The target is a DUF503 domain-containing protein. Its binding site combines a helical surface rich in charged and polar side chains with a neighboring strand.

Target sequence: MRMWRSYESPVFGILMLEIKVQGAKSLKDRRQVFRSLQTLLRKRWNVSVTDLGPSGSWSDLAMAVGIVGSSFDSVEDTLSDVMRFLNMKEELSEFSIVRMKREVEKYDVF

Starting minibinder, 89 residues: MSEKRRERLRVGRHRLTVVLEIISAPGPRGRELLYVKYQVDDLPPDAFFARRRRGRLTFLPSEPPEDLPPAEAERLLAAARAAVERLLA

In silico complex, binder last:
């Protein structure tokens, strides 16, 4: 705080999702939806995508999407683009996003 | 691409700033995803999500602000939600 730096602080963004998979008959169906979304997201953006584990139901999927960038604006814009994409996929697919949480945080540099 | 709308209002003795971002235009089935940030006084901003489809607004689950007494936090969250309805009108 007392020192000025010439380079930008890294910014970390995370999007957490809770998804209900309609018509799922097994945990395998849930994992297939996750892997499809993971592949599509990583194809379009330089993001980390992870399965947050089971809820005990075949139809429930919790997952997270993480990114790092050099500014709040760029990270927030990317997360909005990701969310726009997910909203379109939800409309065209047999799953529903029932909860979202988005956080963006700046971290101190060295 | 994202459309943003803003309202400032008073809720009791608090100042409330609400920023609505329309993340997507209506898709093939007419649904929009909305991201809402709100700030009470100088406290850290908070946020929630909503959907609109064919004029019907639905709020996704969210927690009231943690930096306020629970009843007051609930009223401020409710006020932020009401502001979204006005911003969409």
């Amino acid at each position: 705080m007392r020192m000025w730096r010439s380079y930008e602080s890294p910014v970390f963004g995370i999007l957490m999702l809770e998804i209900k998979v309609q018509g799922a008959k097994s945990l395998k169906d849930r994992r297939q939806v996750f892997r499809s979304l993971q592949t599509l997201l990583r194809k379009r953006w330089n993001v980390s995508v992870t399965d947050l584990g089971p809820s005990g139901s075949w139809s429930d999927l919790a997952m997270a999407v993480g990114i790092v960038g050099s500014s709040f604006d760029s990270v927030e814009d990317t997360l909005s683009d990701v969310m726009r994409f997910l909203n379109m996929k939800e409309e065209l697919s047999e799953f529903s996003i029932v909860r979202m949480k988005r956080e963006v945080e700046k971290y101190d540099v060295f | 691409m994202s459309e943003k709308r803003r309202e400032r209002l008073r809720v009791g003795r608090h100042r409330l700033t609400v920023v609505l971002e329309i993340i997507s235009a209506p898709g093939p089935r007419g649904r929009e995803l909305l991201y809402v940030k709100y700030q009470v006084d100088d406290l850290p901003p908070d946020a929630f999500f909503a959907r609109r489809r064919r004029g019907r607004l639905t709020f996704l689950p969210s927690e009231p602000p943690e930096d306020l007494p629970p009843a007051e936090a609930e009223r401020l969250l409710a006020a932020a939600r009401a502001a979204v309805e006005r911003l969409l009108a």

The helical part of the site runs from target E76 to L92, and the strand from I97 to R102. Structures and binding changes are computed, not measured, with outcomes reflecting how a model scores each predicted interface. Each mutant is made from the working design, the best so far, and replaces it only if it scores better. All substitutions are in the binder.

## Mutant 1

What happens with R29→L and R51→Y? Loop residue R29 touches target E91, while R51, on strand 4, pairs with target E90 and hydrogen-bonds to the I97 backbone.

The result is a predicted loss, with no reliable bound arrangement. Removing positive charges beside two glutamates may be responsible, though neither substitution is tested alone.

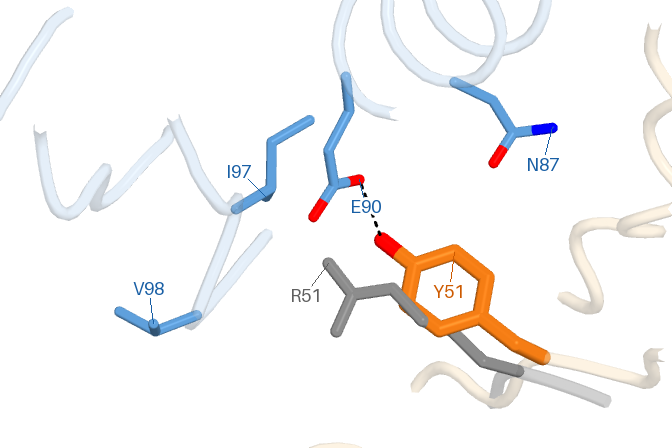
R51→Y, with the old side chain gray, the new one orange, and target N87, E90, I97 and V98 blue. Only one of the repeated predictions is pictured each time, with dashes for its possible hydrogen bonds; some don't hold up in repeat predictions, and the text doesn't count them.

## Mutant 2

Binder I23, on strand 2, rests against target M83 and R84, and L33, on strand 3, against M83, N87 and M100. How do I23→E and L33→F fare?

They are expected to reduce affinity sharply, and the binder cannot be placed with confidence. A charge and a bulkier ring probably make a poor combination for this methionine-rich patch.

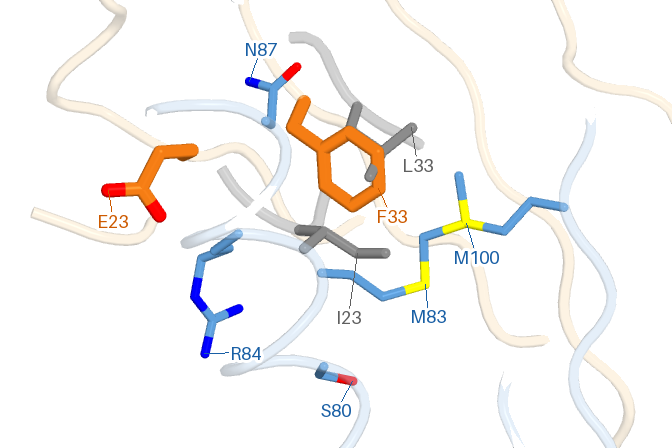
L33→F and I23→E with target S80, M83, R84, N87 and M100.

## Mutant 3

Binder loop residue R31 forms a salt bridge with target E90 and touches E91, while Y35, on strand 3, lies against target R102. What follows from R31→I and Y35→N?

Binding is predicted to weaken, leaving the pose uncertain. Losing the charge pair, the aromatic packing or both could explain it.

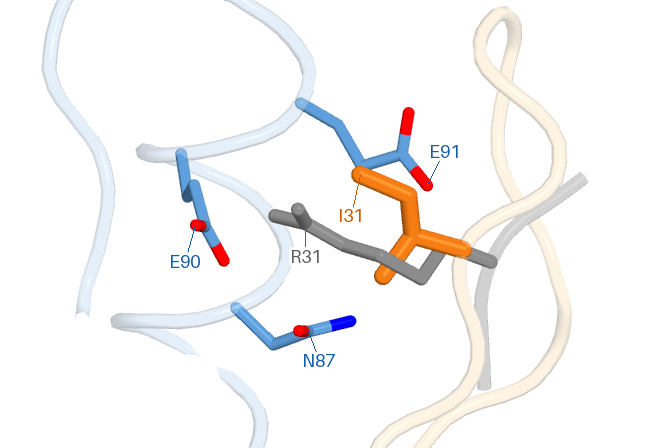
R31→I with target N87, E90 and E91.

## Mutant 4

What if the same two residues, facing target E90, E91 and R102, change by R31→T and Y35→D?

This mutant is also inferior by the score and lacks a dependable pose. Aspartate could in principle pair with target R102, but apparently cannot make up for what is removed.

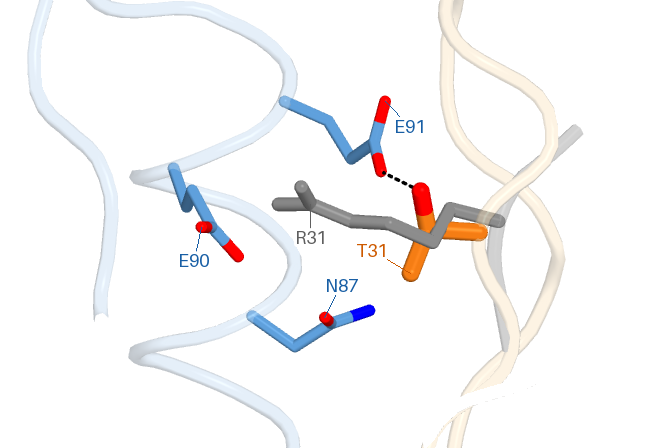
R31→T beside target N87, E90 and E91.

## Mutant 5

Binder P28 only grazes target E91, in the loop where R31 pairs with target E90. What do P28→R and R31→N do?

Predicted binding is about the same, so the starting sequence remains the working design. N31 gives up the salt bridge, but new hydrogen bonds may compensate: from the R28 backbone to target E91, and from binder R51 to target N87.

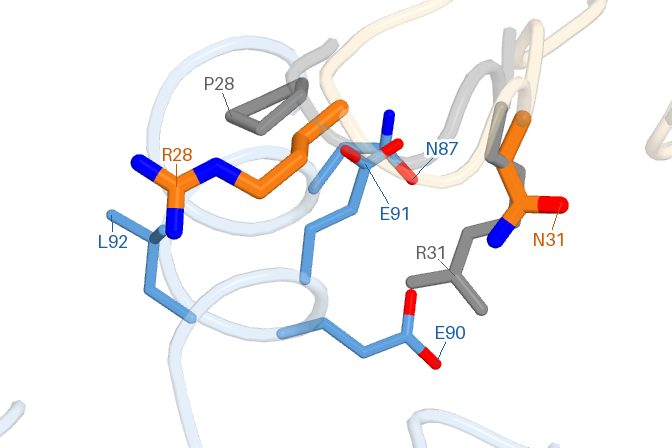
R31→N and P28→R with target N87, E90, E91 and L92.

## Mutant 6

How does Y35→N combine with R51→A, given that the tyrosine meets target R102 and the arginine holds target E90 and I97?

The predicted loss is large, and no clear pose emerges. The drop exceeds that of mutant 3, which shares Y35→N, suggesting that alanine at 51 costs more than isoleucine at 31.

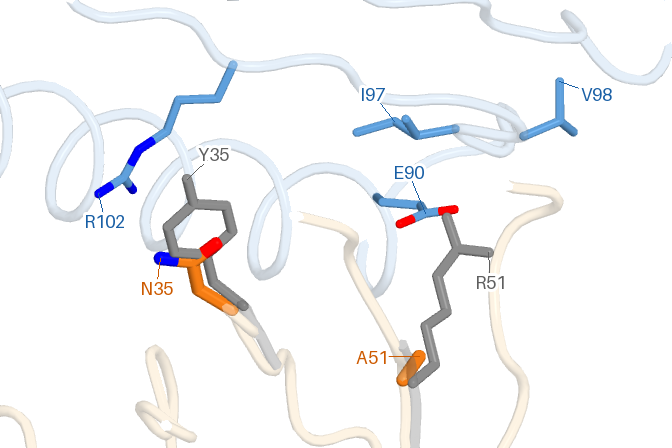
R51→A and Y35→N, laid onto the earlier design's pose, with target E90, I97, V98 and R102.

## Mutant 7

Near the binder's N-terminus, S2 brushes target R84, and on strand 2, S24 hydrogen-bonds to target N87. What comes of S2→P and S24→Q?

Expected affinity hardly moves, and neither is kept. Q24 preserves the N87 bond and leans on target R84, while P2 makes only glancing contact. Binder I23 loses its packing against R84, so contacts seem to be merely redistributed.

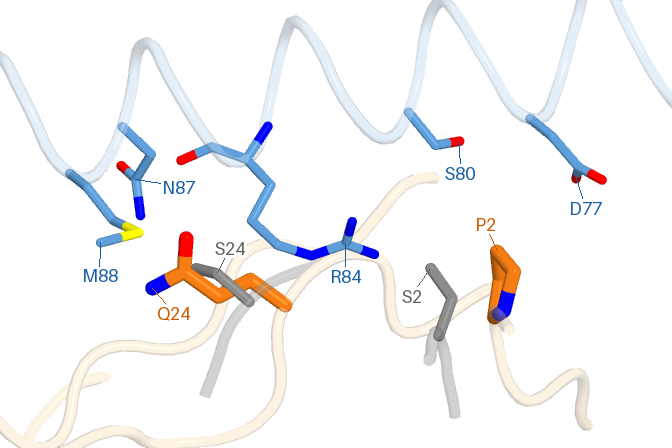
S24→Q and S2→P with target D77, S80, R84, N87 and M88.

## Mutant 8

What about R51→K and L60→Q? R51 engages target E90 and the I97 backbone, and loop residue L60 rests on target R99.

The pair is expected to enhance affinity and enters the working design. K51 keeps the E90 salt bridge without the I97 bond, Q60 skims the target strand, and binder K4 gains a salt bridge to target E76. Retaining the charge probably sets lysine apart from tyrosine and alanine at 51, but either substitution could supply the gain.

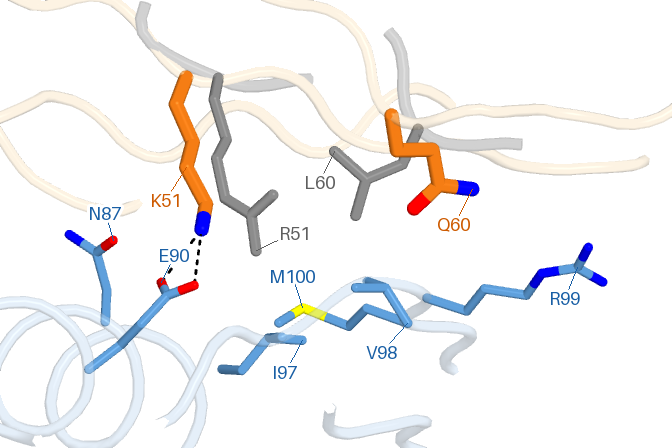
R51→K and L60→Q with target N87, E90 and I97 through M100.

## Mutant 9

Binder E21, on strand 2, bonds to target S80 and R102 but sits near the like-charged E76. D46, on strand 4, just reaches target K101. Where do E21→D and D46→K lead?

They are predicted to diminish binding. D21 avoids E76 and keeps the R102 salt bridge, but loses the S80 hydrogen bond, perhaps through its shorter reach. K46 makes no lasting contact and may share the blame.

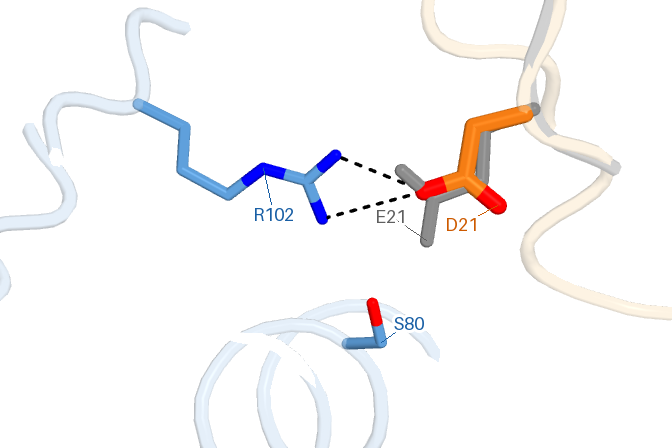
E21→D with target S80 and R102.

## Mutant 10

Binder Y35 now lies against target M83 and R102 and hydrogen-bonds to the R102 backbone. What results from Y35→F together with D46→K, at the edge of target K101?

The mutant is inferior by the score. F35 still touches R102 but lacks the hydroxyl for that bond, a plausible cost. K46 again finds no stable partner, and its effect cannot be separated.

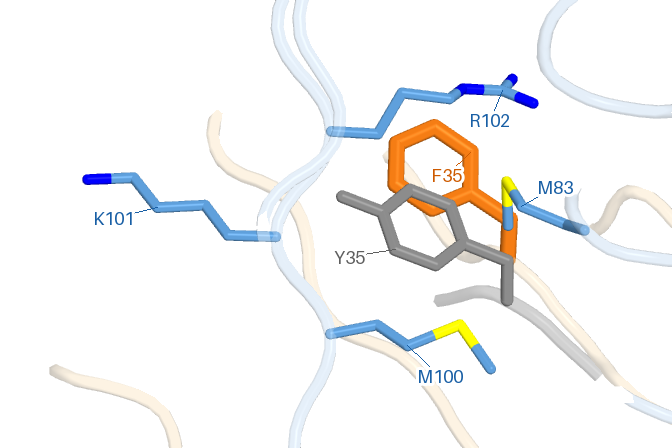
Y35→F with target M83, M100, K101 and R102.

## Mutant 11

What if Y35→F, facing target M83 and R102, comes instead with M1→L, at a terminal residue that has no consistent target contact?

Binding is predicted to weaken greatly, with no trustworthy pose. This again suggests a role for the hydroxyl, although the contacts do not explain the larger drop.

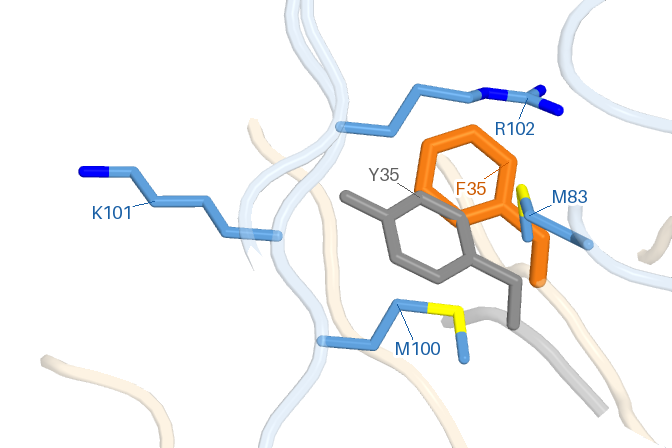
Y35→F beside target M83, M100, K101 and R102.

## Mutant 12

Binder R31 now hydrogen-bonds to target N87, pairs with E90 and touches E91, while A47, on strand 4, has no regular partner. How do R31→Q and A47→S turn out?

They bring a predicted gain, and both are carried forward. Q31 hydrogen-bonds to target N87, E90 and, through its backbone, E91. The backbones of binder R29 and G30 also bond to E91, while S47 lightly meets target M100 and K101. Glutamine may seat the loop better, though serine could contribute.

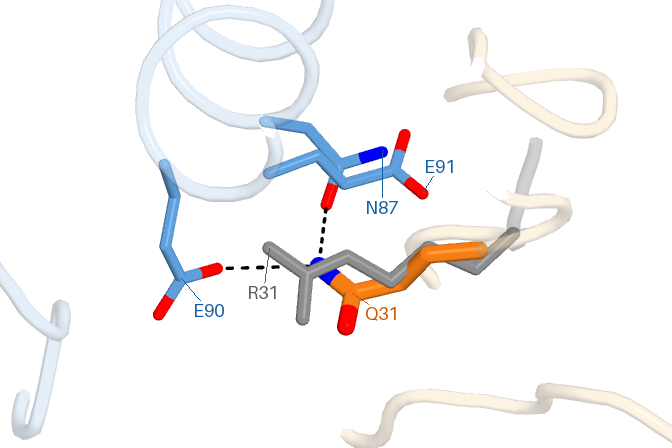
R31→Q with target N87, E90 and E91.

## Mutant 13

What is the effect of R29→Y and L34→F? R29 packs against and hydrogen-bonds to target E91, whereas L34, on strand 3, makes no sustained target contact.

This mutant is superior by the score and becomes the working design. Y29 lies across target E91 and L92, where its ring plausibly covers nonpolar surface. F34 still has no target partner, but might act through the binder's fold.

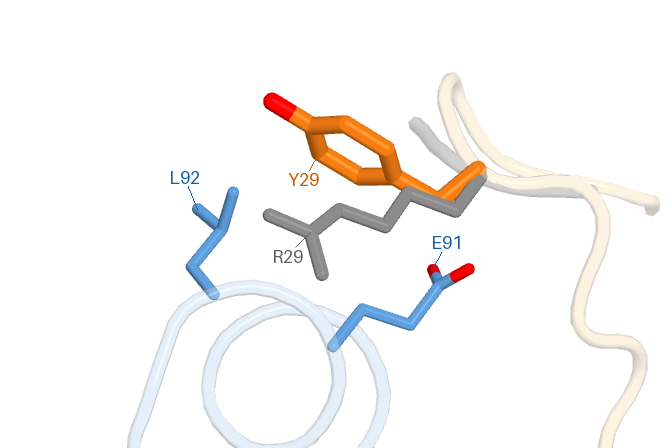
R29→Y with target E91 and L92.

## Mutant 14

The backbone of binder loop residue G30 bonds to target E91, and S47 grazes target M100 and K101. What do G30→Y and S47→W bring?

They are expected to reduce affinity. Y30 reaches target M88 and W47 covers R99 through K101, but binder Y29 loses its packing, and K51 loses a bond it had regained to the target's I97 backbone. The added bulk may displace more useful contacts.

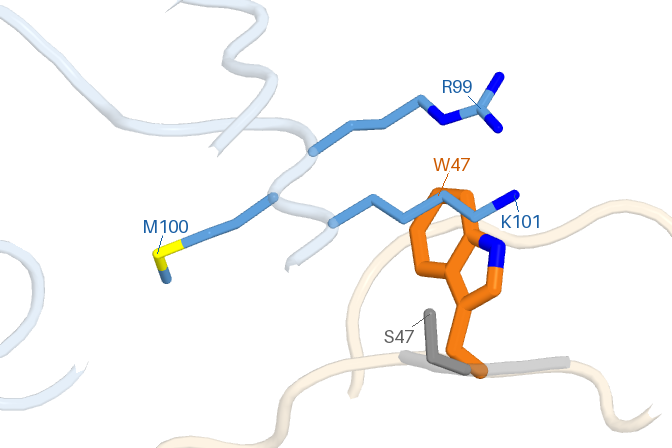
S47→W with target R99, M100 and K101.

## Mutant 15

Binder Q31 bonds to target N87, E90 and E91, and L33 sits among target M83, N87 and M100. How does the interface respond to Q31→W and L33→F?

A predicted loss follows. W31 retains only packing against E91, and F33 touches N87 but neither methionine. The rings seem to fit poorly, although their separate effects are unknown.

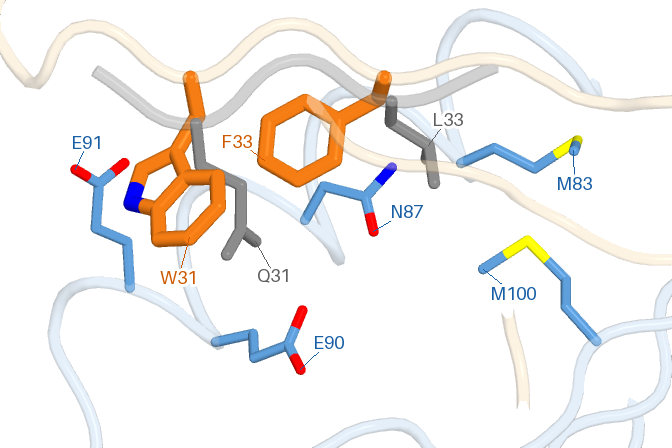
Q31→W and L33→F with target M83, N87, E90, E91 and M100.

## Mutant 16

Binder K4, on strand 1, pairs with target E76, and Q31 bonds to target N87, E90 and E91. What happens with K4→R and Q31→N?

Together they are predicted to diminish binding. R4 keeps the salt bridge but approaches the target's positive R102, and N31 loses the hydrogen bonds. Repulsion may play a part, and asparagine looks too short, consistent with its faint contacts in mutant 5.

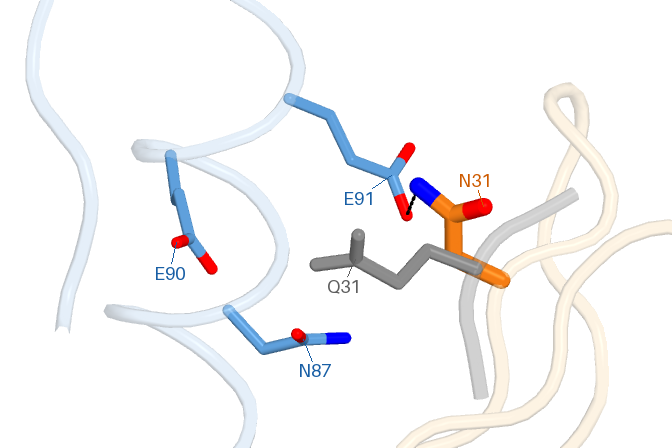
Q31→N with target N87, E90 and E91.

## What the predictions favor

The best design overall is mutant 13, which carries R29→Y, R31→Q, L34→F, A47→S, R51→K and L60→Q. It is far superior to the start by the score, and its interface is predicted with confidence.

Final sequence: MSEKRRERLRVGRHRLTVVLEIISAPGPYGQELFYVKYQVDDLPPDSFFAKRRRGRLTFQPSEPPEDLPPAEAERLLAAARAAVERLLA

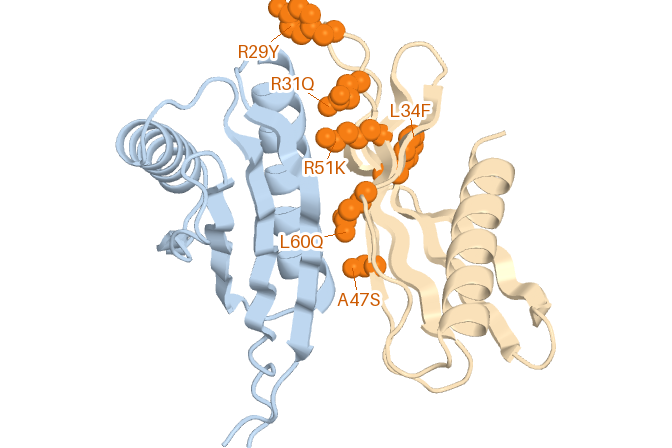
The final complex, with the target pale blue, the binder pale orange and side chains that differ from the start as orange spheres.

Because the substitutions come in pairs, preferences at single positions are inferences. At the center, the predictions favor nonpolar packing around target M83 and M100, supplied by aliphatic I23 and L33 and aromatic Y35 and F49 on the binder. Tyrosine at 35 also bonds to the target's R102 backbone.

Around target N87 to L92, they favor a positive side chain at binder position 51, glutamine at 31, glycine at 30, tyrosine at 29 and a hydrogen-bonding residue at 24. Elsewhere, binder K4 pairs with target E76, binder E21 links target S80 and R102, and binder Q60 bonds to the target's M100 backbone.

The predictions disfavor combinations that remove the charge at 51, replace the tyrosine at 35, shorten E21 or Q31, put a charge at 23, or crowd rings into 30, 31, 33 and 47.